# Reshaping an antibody against a bacterial HNH endonuclease

Our target is a bacterial HNH endonuclease: MTTTTSDFRNELIRLLAKAQEFGFIAVDINAGQIHRRVGDYPGKDHRMPACCAAMLGTMTLDDEIVVQPPSGKGARLTIRYRLPRPPVK

We start from this antibody Fv, with its heavy chain (HC) and light chain (LC) each numbered sequentially: VH: QVQLVQSGAEVRKPGASVTVSCKTSGYTLTFFEMVWVRQAPGQGLEWMGVINPYKGKAYFAQKFKGRVTLTRDTSTSTVFMELSSLRSDDTAIYYCARGYLVIDDDLPYQYIDFWGQGTLVTVSS VL: DIVMTQSPLSLPVTPGEAASISCRSSQSLVNNQGLNALDWYLQKPGQSPQLLIYLASRRHTGVPHRFSGSGSGTEFTLKISRVEAEDVGVYYCMQSIEGRTFGQGTKVEIK

Predicted structure:
């Protein structure tokens, strides 16, 4: 069973919650960091586009892209997330 | 490129106040805390306080409570440090510095990554 | 208030020698995640400070591998395996568990 977009989104939310709990007002998250924590990266079965989609899909208007890879979906994607996160709808 | 550019050197008499500005560029000011540190001539580094520029809330080292005010103007991406009731032993270089947030091994941590060039404040009669 | 004590305060070295700087805190610097909130900075002559090591042992981006940090709790060490001329300056440890407190500094200079 390969990793899914939901796996990446859940890991992202977990890291954001930890940073928020510490009282941070923002945190930078890198796609390679997320994918390595979820698994199957680096490797032939990696799902980096799904990881990036989860990260981009979690953004609000208060967040910023700090590093945008040429493809838009590479491991160098880095997003600065505003904290605290708005409540989940 | 993240840059912190501070206002120029100041000379004051004892009892006066001084304000040092710190203009940021290369990032949005409200994402990270701004730390203030001073260094008297020939001496070590001394933490003065920190401002959360998102909410404008500030915290100070006990030594400076009551004399230091930290404010920001998000429209100009600038943080201000005012030190009042100046004494000759307030002669120092004053630095602003950015608190950068990292997650390392799944653990969030803040360290100071960029420093302004420093502002010399001289207090003399 | 947390007191940070460095030793030695002055450290003359010959290029190529190893150097070791100690930092002791009056309280444990272990945070609620088990991490040591202790950072090392270098202030080169005429410059603003720059970060070398965070979390006691993590090298900041671009810091040469000759710099290493170790220790936990109340006792920490910065080592330079082979001092180069560009390493001269004043080294500070700093705690960030409660406010921030710098050590007195250790001046490293070529002798």
């Amino acid at each position: 069973m390969t990793t899914t977009t939901s796996d990446f989104r859940n890991e992202l939310i977990r890291l954001l919650a930890k940073a928020q709990e510490f009282g941070f007002i923002a945190v930078d998250i890198n796609a390679g960091q997320i994918h390595r924590r979820v698994g199957d990266y680096p490797g032939k079965d990696h799902r980096m586009p799904a990881c990036c989609a989860a990260m981009l899909g979690t953004m609000t208007l208060d967040d910023e892209i700090v590093v945008q890879p040429p493809s838009g979906k590479g491991a160098r994607l880095t997003i600065r997330y505003r904290l605290p996160r708005p409540p989940v709808k | 490129q993240v840059q912190l550019v501070q206002s120029g050197a100041e000379v004051r008499k004892p009892g006066a106040s001084v304000t040092v500005s710190c203009k940021t560029s290369g990032y949005t000011l409200t994402f990270f805390e701004m730390v203030w540190v001073r260094q008297a001539p020939g001496q070590g580094l001394e933490w003065m306080g920190v401002i959360n520029p998102y909410k404008g809330k500030a915290y100070f080292a006990q030594k400076f409570k009551g004399r230091v005010t930290l404010t920001r103007d998000t429209s100009t991406s600038t943080v201000f440090m005012e030190l009042s009731s100046l004494r000759s032993d307030d002669t120092a270089i004053y630095y602003c510095a950015r608190g950068y947030l990292v997650i390392d091994d799944d653990l969030p941590y803040q360290y100071i990554d960029f420093w302004g060039q420093g502002t010399l404040v001289t207090v003399s009669s | 208030d947390i007191v940070m004590t460095q030793s030695p305060l002055s450290l003359p070295v010959t290029p190529g020698e190893a150097a070791s700087i100690s930092c002791r805190s009056s309280q444990s610097l272990v945070n609620n995640q088990g991490l040591n909130a202790l950072d090392w900075y270098l202030q080169k002559p005429g410059q603003s400070p720059q970060l070398l090591i965070y979390l006691a042992s993590r090298r900041h981006t671009g810091v040469p591998h000759r710099f290493s940090g170790s220790g936990s709790g109340t006792e920490f060490t910065l080592k330079i395996s082979r001092v180069e001329a560009e390493d001269v300056g004043v080294y500070y440890c700093m705690q960030s568990i409660e406010g921030r407190t710098f050590g007195q500094g250790t001046k490293v200079e070529i002798k």

Nothing here is measured in a lab; every structure and every outcome is a computed prediction.

## 1. HC G99L

HC G99L, compared with the starting design, is predicted to enhance affinity for the target. This position lies in CDR-H3, and neither glycine nor leucine keeps a contact there, although HC Asp106 now settles against target Leu15. Leucine may restrict the loop's shape, but that is an inference. This mutant becomes the parent, the best design so far, on which we build.

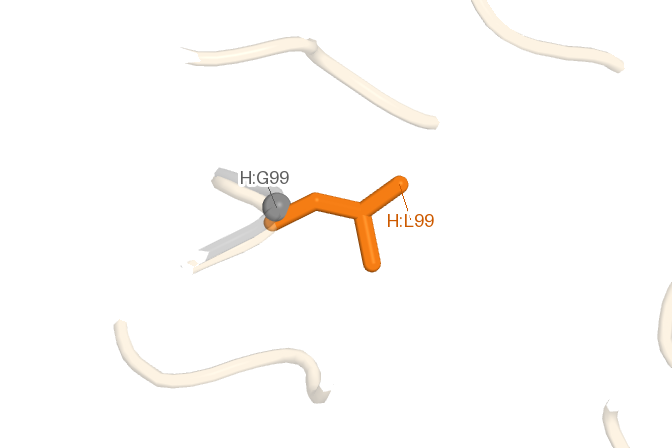
HC G99L has no target residue near enough to draw; in these close-ups, old side chains are gray, new ones orange and target residues blue. In every panel, a dashed line is a polar contact in that particular model; the description keeps to bonds found in a majority of the models.

## 2. HC P108M

HC P108M likely makes the antibody a tighter binder than the parent. The CDR-H3 proline rests on target Lys18, Ala19, Phe22 and Phe24. Methionine trades Phe22 for Leu15, which HC Asp106 no longer touches. A long, flexible, nonpolar side chain plausibly fits this helix face better. HC Asp106 also loses an unfavorable approach to target Glu11, which may help. We keep the swap.

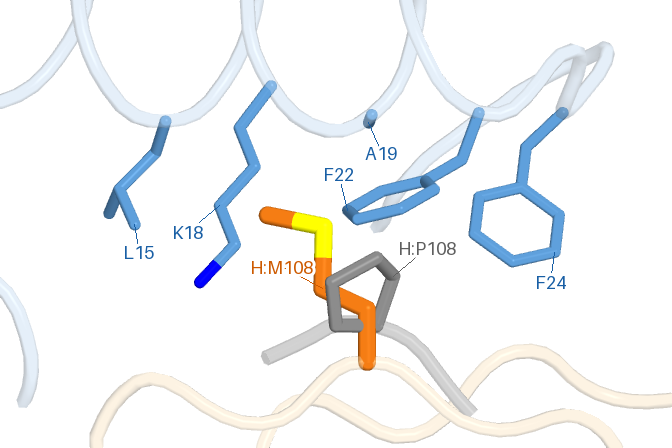
HC P108M is shown with target Leu15, Lys18, Ala19, Phe22 and Phe24.

## 3. HC L101S, D105G and L107G

With HC L101S, D105G and L107G together in CDR-H3, predicted affinity increases relative to the parent. HC Ser101 keeps the leucine's contact with target Phe24 but gives up Val27. Where HC Asp105 only grazes target Arg37, Gly105 hydrogen-bonds to it through the backbone. HC position 107 has no lasting contact before or after.

Nearby, HC Ile103 takes over target Leu15 from HC Met108, which picks up target Phe22. The glycines may let the loop bend into a better fit, though we cannot credit any single swap. All three go forward.

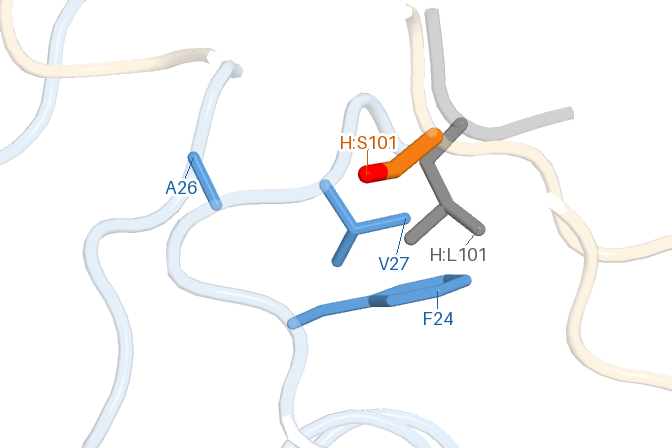
HC L101S is shown with target Phe24, Ala26 and Val27.

## 4. HC V102P

HC V102P is predicted to reduce affinity sharply compared with the parent. Valine only brushes target Phe24, and proline only brushes Val27 and Asp28, so the contacts don't explain the drop. Proline restricts the backbone and removes its amide hydrogen, which may distort CDR-H3. We stay with the parent.

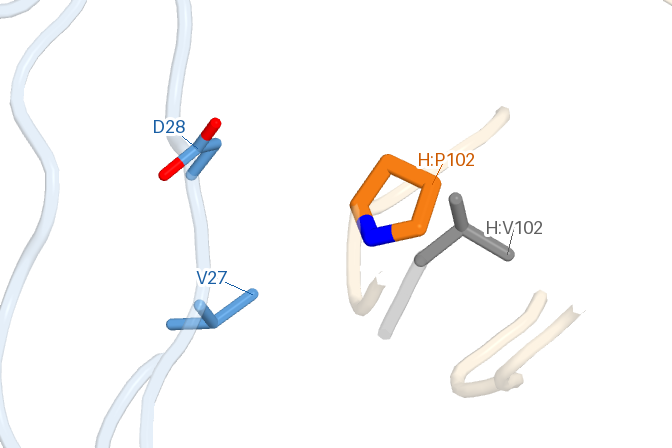
HC V102P appears beside target Val27 and Asp28.

## 5. HC S101L and G105D, LC V30L

HC S101L and G105D, with LC V30L, likely make a looser binder than the parent. HC Leu101 regains target Val27, while HC Asp105 forfeits the backbone hydrogen bond to target Arg37. HC Asp106 also loses its salt bridges to target Arg14 and Arg37. LC position 30, in CDR-L1, holds no contact either way.

The HC swaps restore starting residues, which suggests that serine, glycine or both are useful, but the LC swap clouds the comparison. The parent stands.

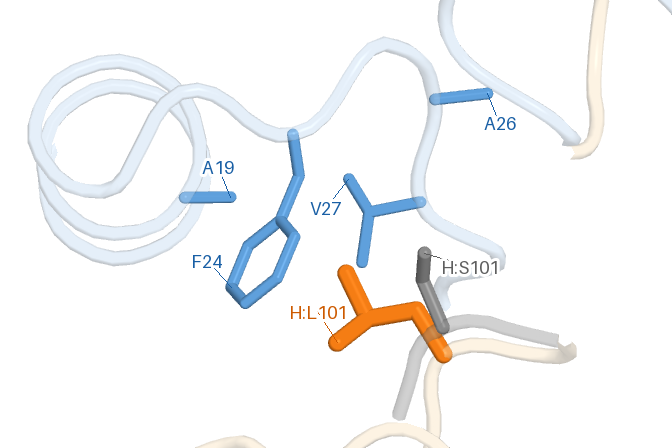
HC S101L is shown with target Ala19, Phe24, Ala26 and Val27.

## 6. HC N52M, S101Y and I103Y

With HC N52M, S101Y and I103Y, computed affinity falls far below the parent's. In CDR-H2, Met52 touches target Ile25 just as asparagine does. HC Tyr101 spreads from target Phe24 across Ala26, Val27 and Asp28, and hydrogen-bonds to Asp28 and Arg80. Meanwhile HC Tyr100 loses target Asp28, and HC Tyr103 keeps target Leu15 but loses Val27.

So new contacts need not mean a better design. The added rings may crowd the loop, though we cannot single out one swap. We keep none of them.

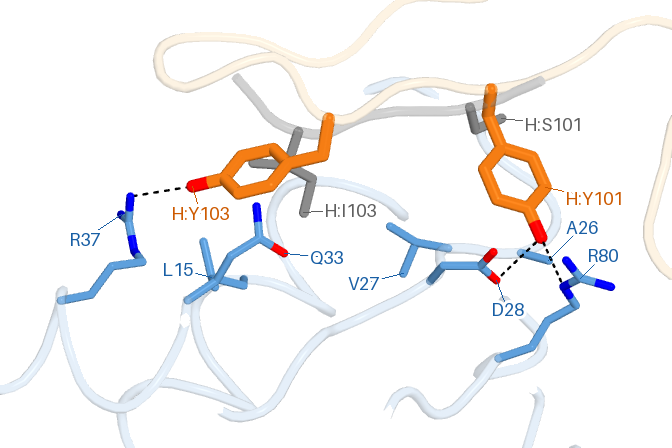
HC S101Y and I103Y appear among target residues including Leu15, Val27, Asp28 and Arg80.

## 7. HC P53A, R98N and Y100D

HC P53A, R98N and Y100D are predicted to reduce affinity greatly against the parent. HC Ala53 loses a faint touch on target Ile25, and HC Asn98 removes a positive charge from near target Arg80, which in isolation might look helpful. HC Asp100 loses the tyrosine's packing and hydrogen bond with target Asp28.

Perhaps the two aspartates repel, or HC Arg98 supports the base of CDR-H3; this mutant cannot separate those ideas. We leave it behind.

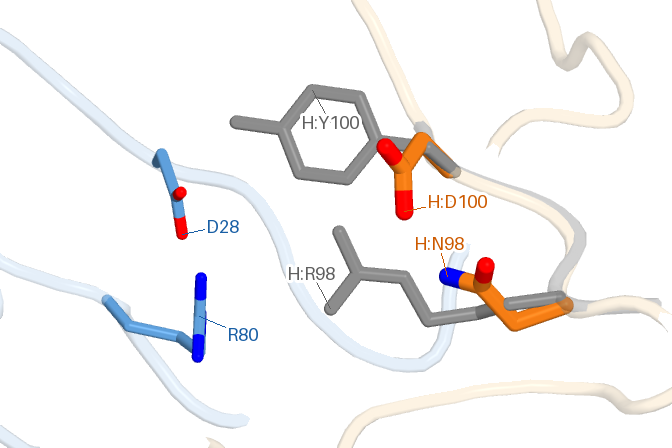
HC Y100D and R98N are shown with target Asp28 and Arg80.

## 8. HC F31T

HC F31T likely binds neither tighter nor looser than the parent. This CDR-H1 phenylalanine lies against target Ala26, Glu64, Arg80 and Arg82, and threonine keeps all but Glu64. These strands apparently don't require an aromatic ring. With no gain, the parent stays.

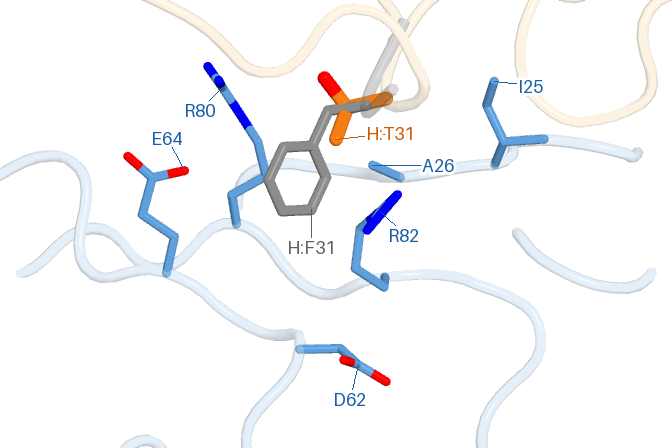
HC F31T appears with target residues including Ala26, Glu64, Arg80 and Arg82.

## 9. HC Y109D

With HC Y109D, modelled affinity matches the parent's. Both residues sit at the fringe, tyrosine skimming target Phe24 and aspartate skimming Phe22 and Phe24. Notice that HC Asp106 loses its salt bridges to target Arg14 and Arg37. Either they are dispensable, or new contacts compensate, such as a backbone hydrogen bond from HC Ile103 to target Gln33. We keep the tyrosine.

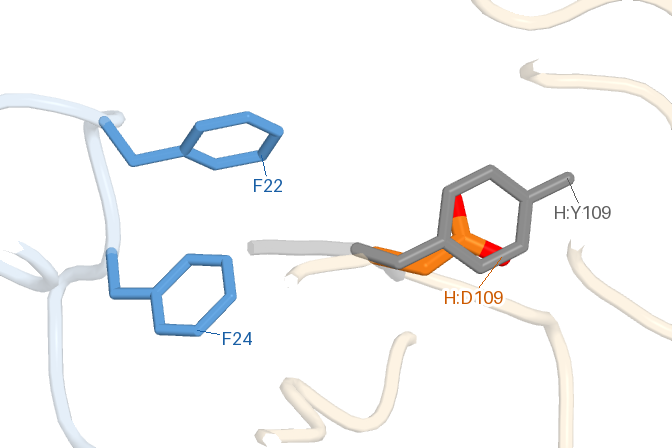
HC Y109D is shown beside target Phe22 and Phe24.

## 10. HC Y100N

HC Y100N is predicted to preserve the parent's affinity. Asparagine gives up both the packing and the hydrogen bond with target Asp28, while HC Arg98 no longer sits close to target Arg80. Losing the tyrosine's contacts therefore seems insufficient to explain mutant 7, which points toward the aspartate's charge or its companion swaps. The parent is unchanged.

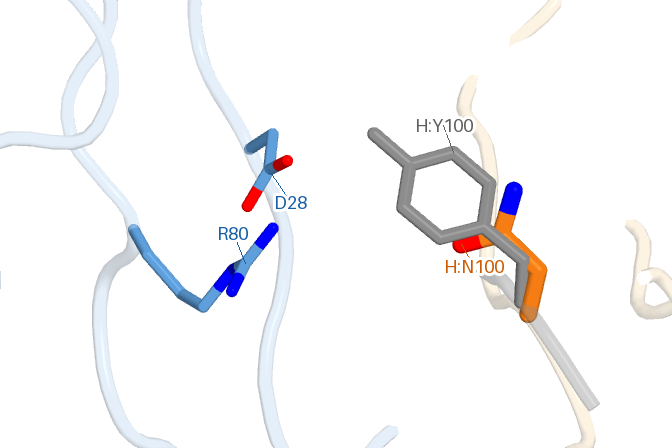
HC Y100N is shown with target Asp28 and Arg80.

## 11. HC T30G

HC T30G likely leaves binding no tighter or looser than the parent's. This CDR-H1 threonine hydrogen-bonds to target Arg82 through both side chain and backbone. Glycine retains the backbone bond, so the hydroxyl appears expendable. We don't carry the swap forward.

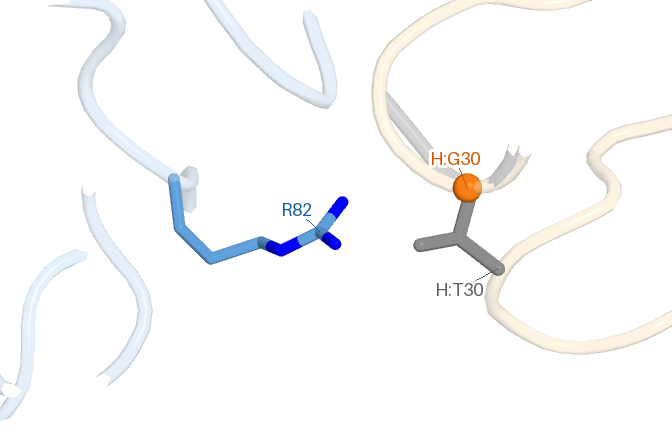
HC T30G appears next to target Arg82.

## 12. HC F31R

With HC F31R, expected affinity is level with the parent's. Arginine still lies against target Ala26, Arg80 and Arg82, drops Glu64, and hydrogen-bonds to the backbone of Asp62. However, HC Thr28 and Thr30 lose their hydrogen bonds to target Glu64 and Arg82, respectively. Gains and losses may cancel, and we retain phenylalanine.

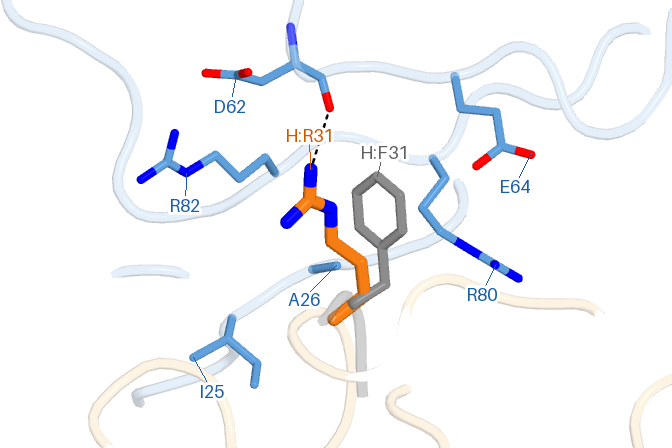
HC F31R is shown with target residues including Ala26, Asp62, Glu64, Arg80 and Arg82.

## 13. HC E33Q

HC E33Q, compared with the parent, is predicted to preserve affinity. Glutamate and glutamine both just graze target Ile25, so the charge at this CDR-H1 position seems to matter little. We keep the parent.

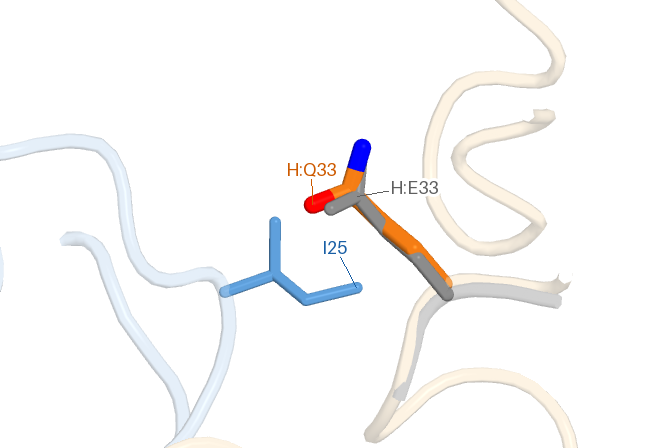
HC E33Q appears beside target Ile25.

## 14. HC P53L

HC P53L likely makes the antibody neither a tighter nor a looser binder than the parent. Leucine, like proline, scarcely reaches target Ile25, although neighboring HC Tyr54 now rests on that residue. CDR-H2 seems to tolerate the swap without benefiting, so proline stays.

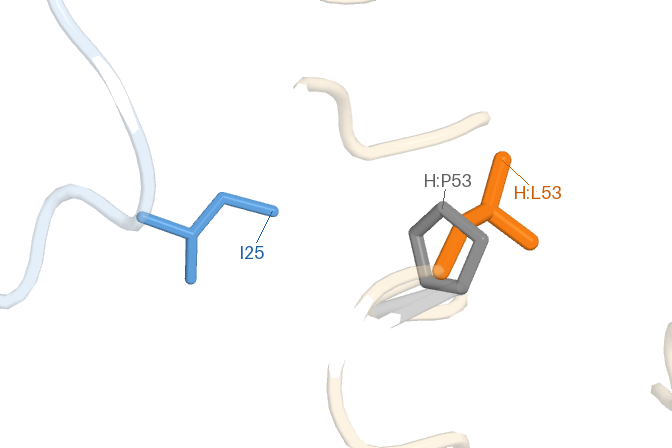
HC P53L is shown near target Ile25.

## 15. HC D106E

With HC D106E, predicted affinity is about the same as the parent's. Glutamate keeps the salt bridges to target Arg14, Lys18 and Arg37 and the backbone hydrogen bond to Lys18, while coming close to the like-charged Glu11. This basic patch appears to accept either acid. We stay with aspartate.

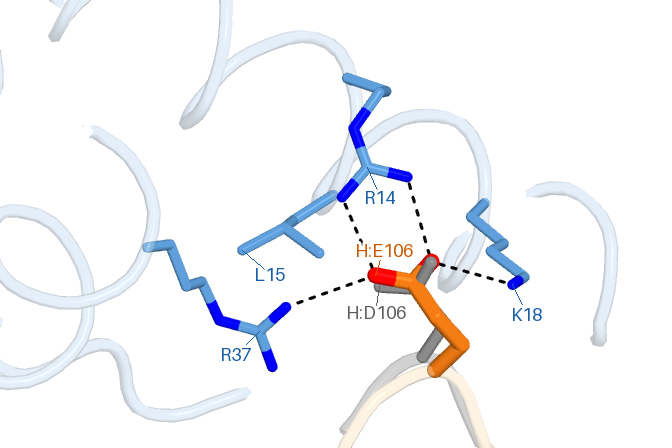
HC D106E is shown with target Arg14, Leu15, Lys18 and Arg37.

## 16. HC E33W, Y54D and Y109V

HC E33W, Y54D and Y109V are predicted to reduce affinity relative to the parent. HC Trp33 turns a faint touch on target Ile25 into packing and hydrogen-bonds to the backbone of target Gly23. HC Asp54 hardly reaches target Arg82, on which the tyrosine rests, and HC position 109 still only skims target Phe24.

A short acid may be a poor substitute for a ring lying along arginine, despite the complementary charge, but no swap is isolated here. The parent stands.

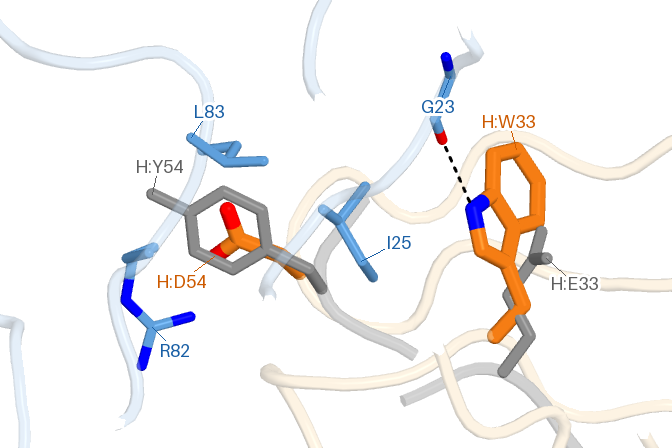
HC E33W and Y54D appear with target Gly23, Ile25, Arg82 and Leu83.

## What this target wants

Our best design is mutant 3, carrying HC G99L, L101S, D105G, L107G and P108M. It is predicted to bind far better than the starting antibody, and its interface is modelled with confidence.

Here is its sequence: VH: QVQLVQSGAEVRKPGASVTVSCKTSGYTLTFFEMVWVRQAPGQGLEWMGVINPYKGKAYFAQKFKGRVTLTRDTSTSTVFMELSSLRSDDTAIYYCARLYSVIDGDGMYQYIDFWGQGTLVTVSS VL: DIVMTQSPLSLPVTPGEAASISCRSSQSLVNNQGLNALDWYLQKPGQSPQLLIYLASRRHTGVPHRFSGSGSGTEFTLKISRVEAEDVGVYYCMQSIEGRTFGQGTKVEIK

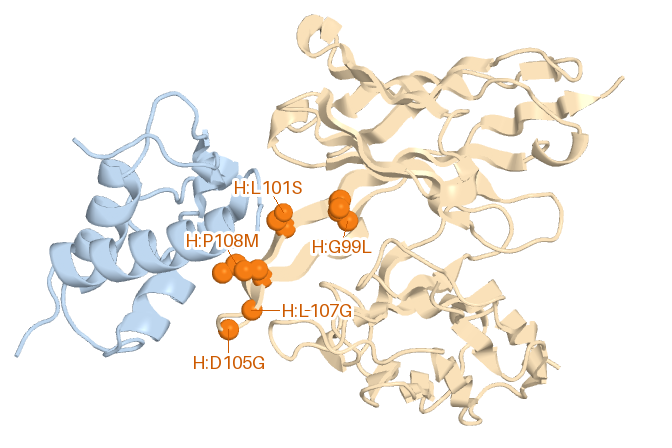
The whole final complex shows the target in pale blue, the antibody in pale orange, and side chains that differ from the start as orange spheres.

The predictions favor a CDR-H3 that covers the target's nonpolar patch with aliphatic side chains: HC Ile103 on target Leu15 and Val27, and HC Met108 on target Lys18, Ala19, Phe22 and Phe24. Either acid at HC 106 suits the basic cluster of target Arg14, Lys18 and Arg37. Around these contacts, they favor leucine at HC 99 and, as a set, serine at 101 with glycines at 105 and 107, probably for loop shape.

On the target's strands, HC Thr30, Phe31 and Tyr54 gather around target Arg82, and HC Tyr100 meets target Asp28. The predictions tolerate glycine at HC 30, threonine or arginine at 31, and asparagine at 100, without rewarding them.

They most clearly disfavor proline at HC 102. With less certainty, because these swaps come in groups, they also argue against paired tyrosines at HC 101 and 103, and against aspartate at HC 54 or 100.